# Side-chain swaps in a nanobody against a Rhizobium DUF6894 protein

The target is a DUF6894 domain-containing protein from Rhizobium: MLYYFNLCSDDWIDIDQQGVDLPTLEDARREADRAAREMVAELVLENRRIDGLRFEIADQDGNRLETVRFRDVIRFE

The starting binder is a nanobody (VHH) of 115 residues: QLQLVESGGGLVQAGGSMRLSCAASRNIFGYNVGWHRQAPGKQRELVAKILVFRTSYADSVKGRFTISRDNTKNTVYLQMNSLKVEDTAVYYCAARDIVSREEYWGQGTQVTVSS

Computed backbone of the complex, before any changes:
Amino acid sequence: MLYYFNLCSDDWIDIDQQGVDLPTLEDARREADRAAREMVAELVLENRRIDGLRFEIADQDGNRLETVRFRDVIRFE
Amino acid sequence: QLQLVESGGGLVQAGGSMRLSCAASRNIFGYNVGWHRQAPGKQRELVAKILVFRTSYADSVKGRFTISRDNTKNTVYLQMNSLKVEDTAVYYCAARDIVSREEYWGQGTQVTVSS
């Protein structure tokens, strides 16, 4: 199934125009989570803000299926 | 400032293959990186782009071109297979910062496909 990974902030949206063919929504969430963790690591190293950044996973009709917030991918244990 | 340097262009026969490289001056995880091309007398067009795992391709190159990245080398690649004469163009690497939205462009590399 095609999943669309829109990158969003409070002020703008970067629309995924072509999507990614993945077997399940769980696979899509896992990919978005991995990508967000990698991007957060770089933003932290560059002393850049991450608040408000998120992936919004959508279907072909634009229905939002899941949200992966960059702030939520950091573990504090 | 992000700097981008393209390499790998040259002359190739139709049906052949070529790989372009775009070397970045720093880590590119936070950038939407793409390849564009401009043939003489034509408008510049997006060929492929990559943001981490998210890739997209122009219809004219789907199945023939593959964009990829090697973050340990801060490099994005464009593998071009089954080349056609109409693929002849100057190929430019461009990157857009996902936070600031600033764009950076390389100087381009010539790809010439002969029949």

The site on the target combines a helical face, including A35, E38, M39, E42, L43 and E46, with strand residues such as F5, L7, W12 and D14 and loops bearing Q17, Q18 and R48. Numbering is sequential along each chain and follows no antibody scheme.

All structures and effects on binding are computed predictions, not measurements. Each design is made from, and compared with, the best one so far, called the parent.

## S56G and S100D

Binder S56, in CDR2, rests against target Q18, while binder S100, in CDR3, only grazes target R48. Relative to the parent, S56G with S100D makes the predicted interaction neither stronger nor weaker. Both new residues lightly brush the same partners, so the aspartate apparently gains little from the nearby positive charge. Neither swap is kept.

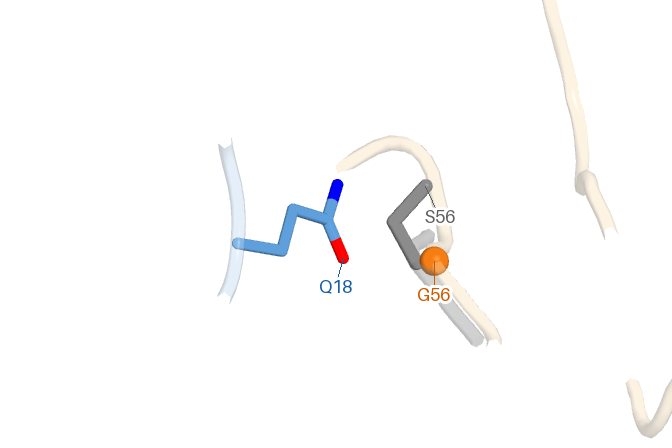
The S56G swap beside target Q18, with the old side chain in gray, the new one in orange and the target in blue. Each close-up shows one of several predicted models, with close polar atoms joined by dashes; the text follows the consensus of the predictions, so the two can differ.

## A58L

Binder A58, in CDR2, has no consistent contact with the target. Put simply, A58L is predicted to leave this binder sticking about as before. The leucine finds no partner either. New contacts appear elsewhere, including a salt bridge from binder K49 to target D14, but bring no evident benefit, and the parent stays.

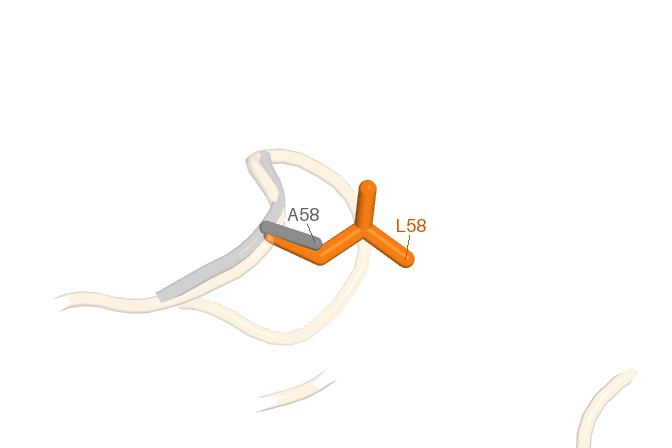
The A58L swap, with the old binder laid onto the new pose and no target residue near enough to draw.

## R26H and V99P

Binder R26, in CDR1, forms a salt bridge with target E46, and binder V99, in CDR3, leans on target R48. Judged against the parent, this variant's modelled hold is looser, and it is set aside. Its placement is too uncertain to assign contacts. Histidine may forfeit the charge pair, or proline may distort CDR3.

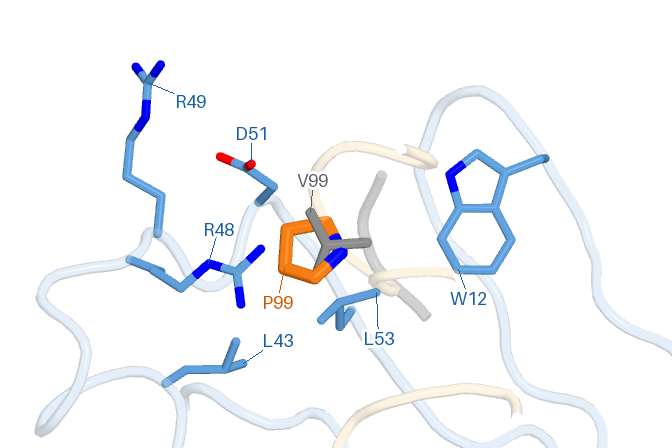
The V99P swap among target W12, L43, R48, R49 and L53.

## D97S and I98V

In the binder's CDR3, D97 pairs with the charge of target R48, and I98 lies against target L7. Relative to the parent, these swaps weaken the predicted interaction and are dropped. No reliable binding arrangement emerges. Either the lost charge or the shorter hydrophobic side chain could be responsible.

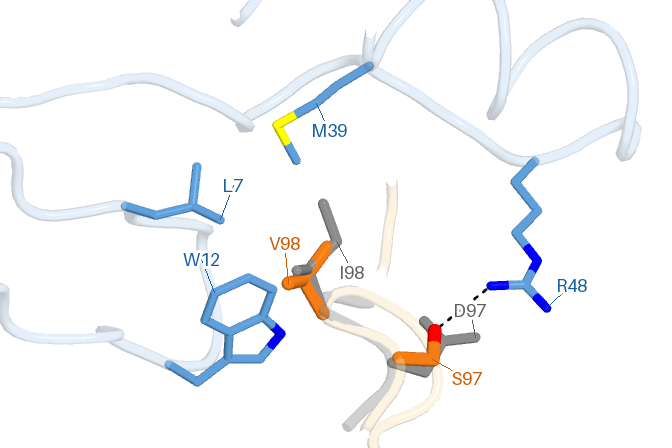
The D97S and I98V swaps with target L7, W12, M39 and R48.

## R54N

Binder R54, in CDR2, hydrogen-bonds to the backbone of target F5, lies along target F5 and D16, and forms a salt bridge with target D14. Put simply, R54N is expected to make this binder stick less tightly, so arginine stays. The variant cannot be placed with confidence. Asparagine, short and neutral, probably cannot replace a side chain that reaches both a backbone and an acid.

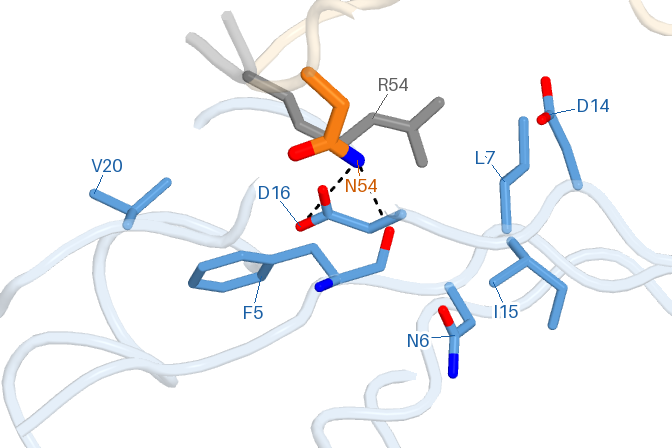
The R54N swap with target residues including F5, D14 and D16.

## S56L and V99I

These swaps enlarge binder S56, which touches target Q18, and binder V99, which touches target R48. Judged against the parent, the variant's computed hold is looser, and neither swap is retained. Its position on the target is unresolved, so contacts offer no explanation, although crowding at either site is plausible.

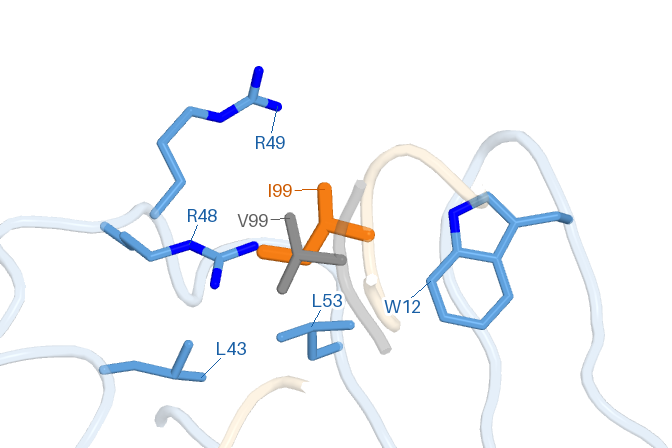
The V99I swap among target W12, L43, R48, R49 and L53.

## V52S

Binder V52, in CDR2, sits against A35 and M39 of the target helix. Relative to the parent, V52S makes the predicted interaction stronger, and this design becomes the parent.

Serine only skims target A35, E38 and M39. Elsewhere, binder R26 adds a salt bridge to target E42 and binder V99 reaches target L43, while binder F29 loses its contact with target E42. A smaller residue here may let the surrounding loops settle more comfortably on the helix.

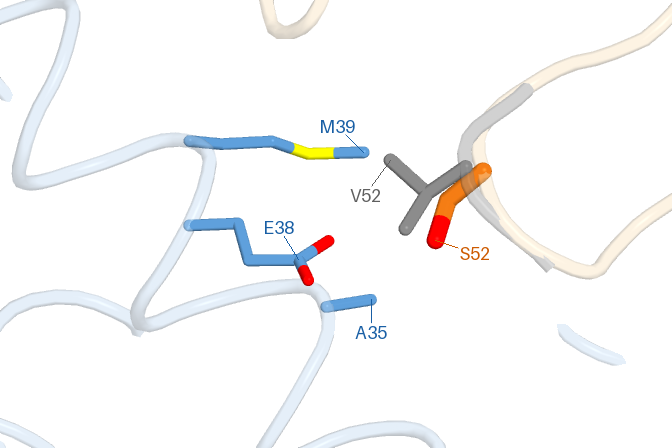
The V52S swap facing target A35, E38 and M39.

## G30I and T55I

Binder G30, in CDR1, scarcely reaches target E42, and binder T55, in CDR2, is similarly marginal at target Q18. Put simply, the two isoleucines are predicted to make this binder stick far more tightly, and both are carried forward.

Binder I30 now nestles against target M39, E42 and L43, whereas binder I55 still only brushes target Q18. Covering a largely hydrophobic patch where glycine offers no side chain is a plausible explanation, but neither swap is tested alone.

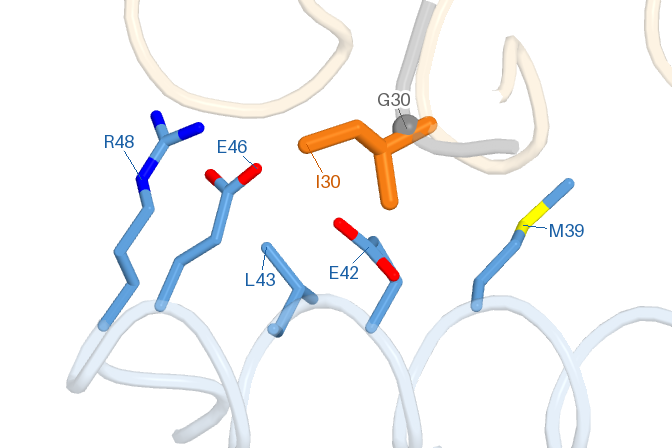
The G30I swap with target M39, E42, L43, E46 and R48.

## I30E and K49L

Binder I30 covers target M39, E42 and L43, and binder K49, in CDR2, just reaches target Q17. Judged against the parent, this variant's predicted hold is looser, and the parent stands.

Binder E30 still touches target E42 and L43 but loses M39 and brings its negative charge close to target E42 and E46. Binder L49 has no lasting contact. Repulsion between the acids probably contributes, though removing the lysine may also matter.

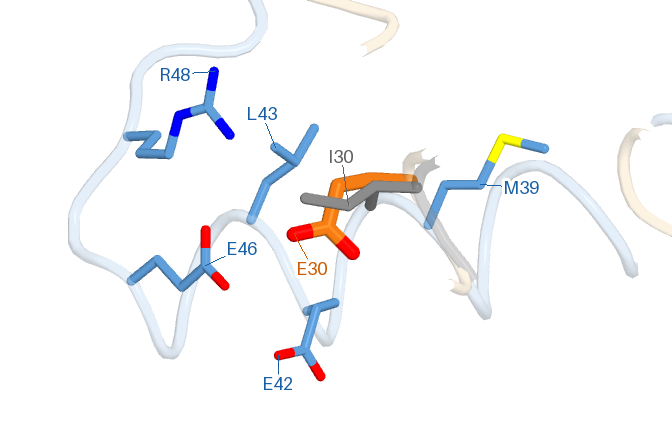
The I30E swap with target M39, E42, L43, E46 and R48.

## R26K and I30R

Binder R26 forms salt bridges with target E42 and E46, next to the helical patch under binder I30. Relative to the parent, R26K with I30R makes the modelled interaction much weaker, and both are discarded.

The nanobody adopts a different pose, with its K26 grazing target Q18 and its R30 hydrogen-bonding to the backbone of target F5. This suggests that positive charge alone does not keep CDR1 on the acidic helix, and that shape matters too.

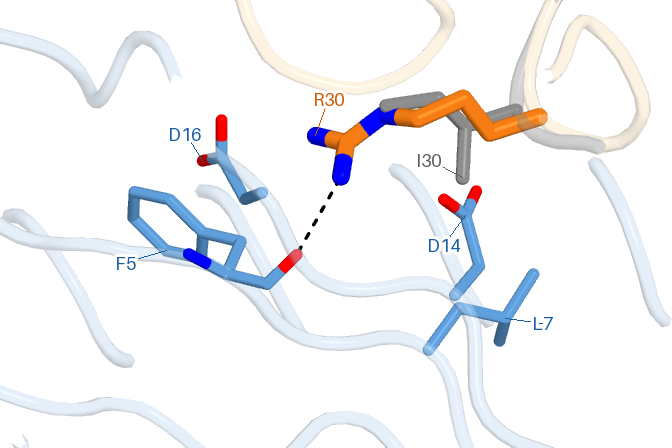
The I30R swap with target F5, L7, D14 and D16, the old binder laid onto the new pose.

## S52R

Binder S52 makes only glancing contact with target A35, E38 and M39. Put simply, S52R is expected to make this binder stick far less tightly, so serine stays.

Arginine presses against target A35 and M39 and forms a salt bridge with target E38, but it also approaches the like charge of target R34, and binder F29 loses its contact with target E38. Since valine also ranks below serine, bulk seems unwelcome here, perhaps compounded in this case by repulsion.

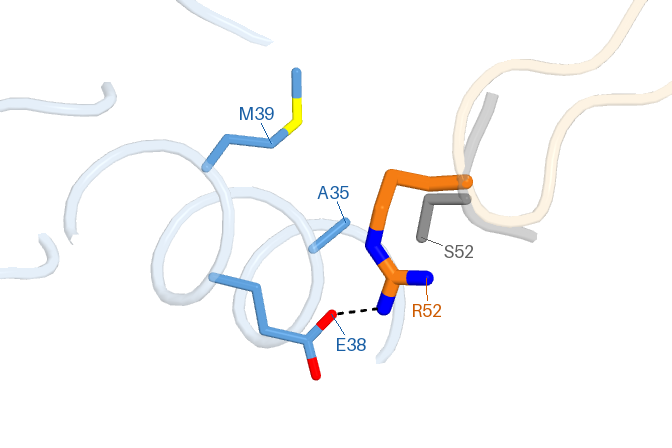
The S52R swap facing target A35, E38 and M39.

## S56N

Binder S56 rests on Q18 in a target loop. Judged against the parent, the S56N variant's computed hold is neither firmer nor looser, and the swap is not kept. Asparagine preserves that contact and adds a hydrogen bond to target Q17, while the one between binder N32 and target D14 disappears. The gain and loss may cancel.

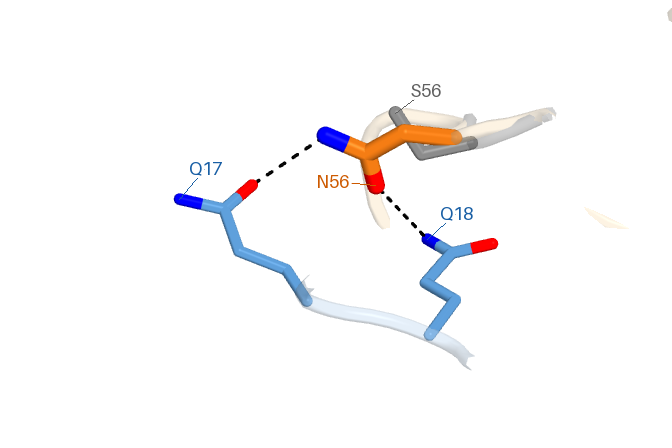
The S56N swap beside target Q17 and Q18.

## F53I and R101Y

Binder F53, in CDR2, lies between strand and helix, touching target F5, V20, E31, A32 and A35. Binder R101, in CDR3, lies against target W12 and pairs with target D14. Relative to the parent, these swaps make the predicted interaction much weaker, and neither is retained.

Binder I53 keeps only target F5 and E31, binder Y101 keeps target W12 without the salt bridge, and binder V99 leaves target L43. A new hydrogen bond from binder R54 to the backbone of target I15 does not compensate. Isoleucine probably underfills the ring's space, although tyrosine may share the cost.

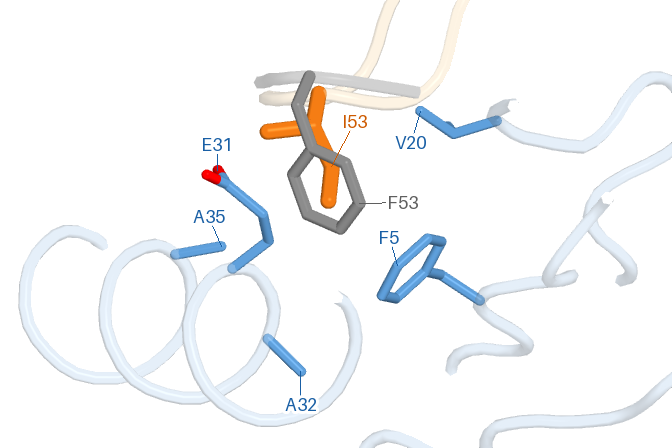
The F53I swap among target F5, V20, E31, A32 and A35.

## L51Y

Binder L51, in CDR2, contacts target M39. Put simply, L51Y is predicted to make this binder stick far less tightly, and leucine stays.

Tyrosine meets target L7 instead. Binder F29 gains target M39, but binder I30 loses it, binder V99 loses target L43, and binder R54 loses its hydrogen bond to the backbone of target D14. The larger ring seems to disturb the fit of all three loops.

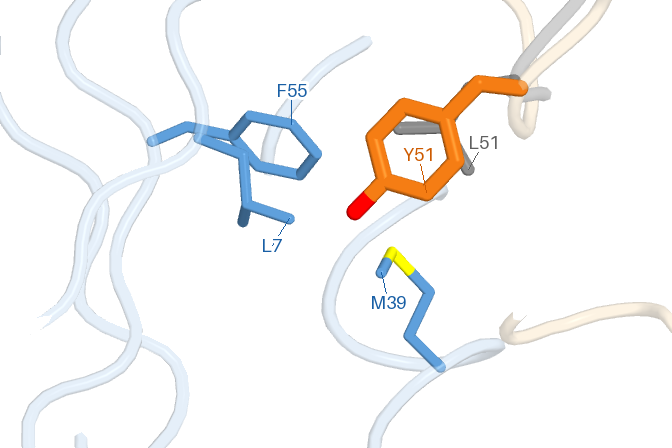
The L51Y swap with target L7, M39 and F55.

## F29I and N32D

In the binder's CDR1, F29 leans on target E38, and N32 hydrogen-bonds to target D14. Judged against the parent, this variant's modelled hold is firmer, and it becomes the parent.

Binder I29 spans target E38, M39 and E42, while binder D32 sits near the like charge of target D14. A closer fit on the helix may outweigh that repulsion, but the separate effects are unknown.

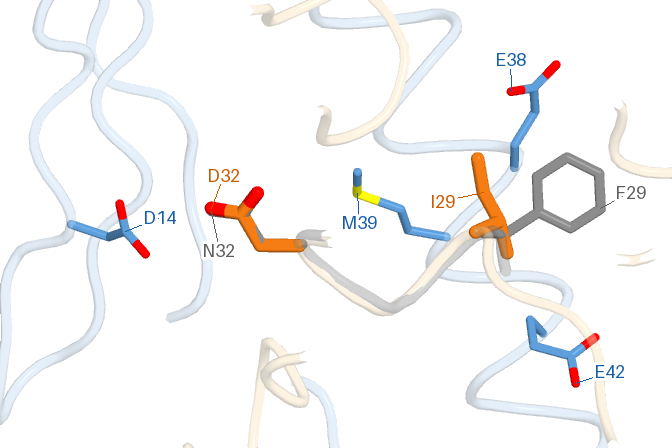
The F29I and N32D swaps with target D14, E38, M39 and E42.

## R101F

Binder R101 touches target W12 and D14, forming a salt bridge with the latter. Relative to the parent, R101F leaves the predicted interaction about as strong, and the parent is unchanged.

Phenylalanine keeps the contact with target W12, binder R96 takes over the salt bridge to target D14, and binder V99 loses target L43. The substitute arginine may explain why this charge can be spared.

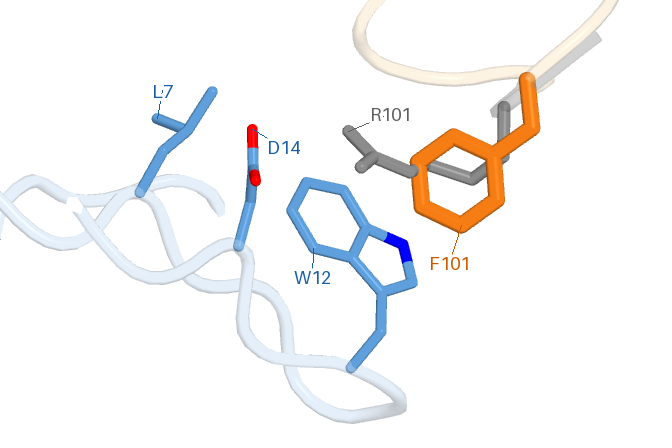
The R101F swap with target L7, W12 and D14.

## What the predictions favor

The best design overall carries F29I, G30I, N32D, V52S and T55I. Its interface is modelled with confidence, and it is predicted to bind far better than the start.

Its sequence is: QLQLVESGGGLVQAGGSMRLSCAASRNIIIYDVGWHRQAPGKQRELVAKILSFRISYADSVKGRFTISRDNTKNTVYLQMNSLKVEDTAVYYCAARDIVSREEYWGQGTQVTVSS

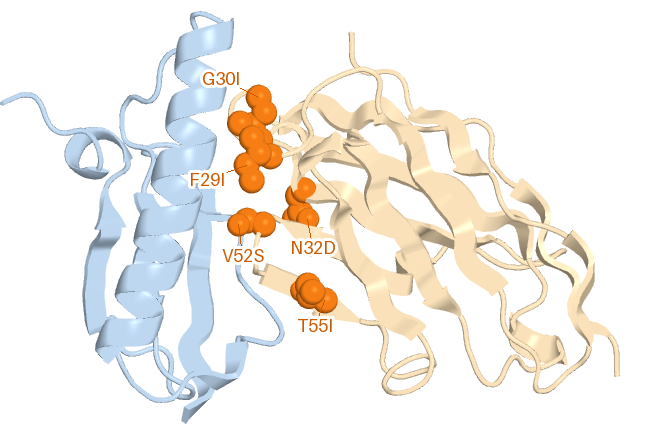
The whole final complex, with the target in pale blue, the binder in pale orange and side chains that differ from the start as orange spheres.

The predictions favor a binder that covers the target helix around M39 and L43 with aliphatic side chains, supplied by its I29, I30, L51, I98 and V99. They prefer a small residue at binder position 52 and probably an aromatic ring at 53, between target strand and helix.

Around this core, they favor complementary charges: binder R54 against target D14, binder R26 against target E46, and binder D97 against target R48. Only the first is tested by a single swap. Binder position 56 tolerates glycine or asparagine, 58 tolerates leucine, and 101 can meet target W12 with arginine or phenylalanine.

The clearest things to avoid in the binder are added bulk at 51 or 52 and the loss of R54. Paired swaps also argue, less directly, against a charge at 30 and against proline or isoleucine at 99. On this target, a new salt bridge or hydrogen bond is not expected to help if it costs the fit of neighboring side chains.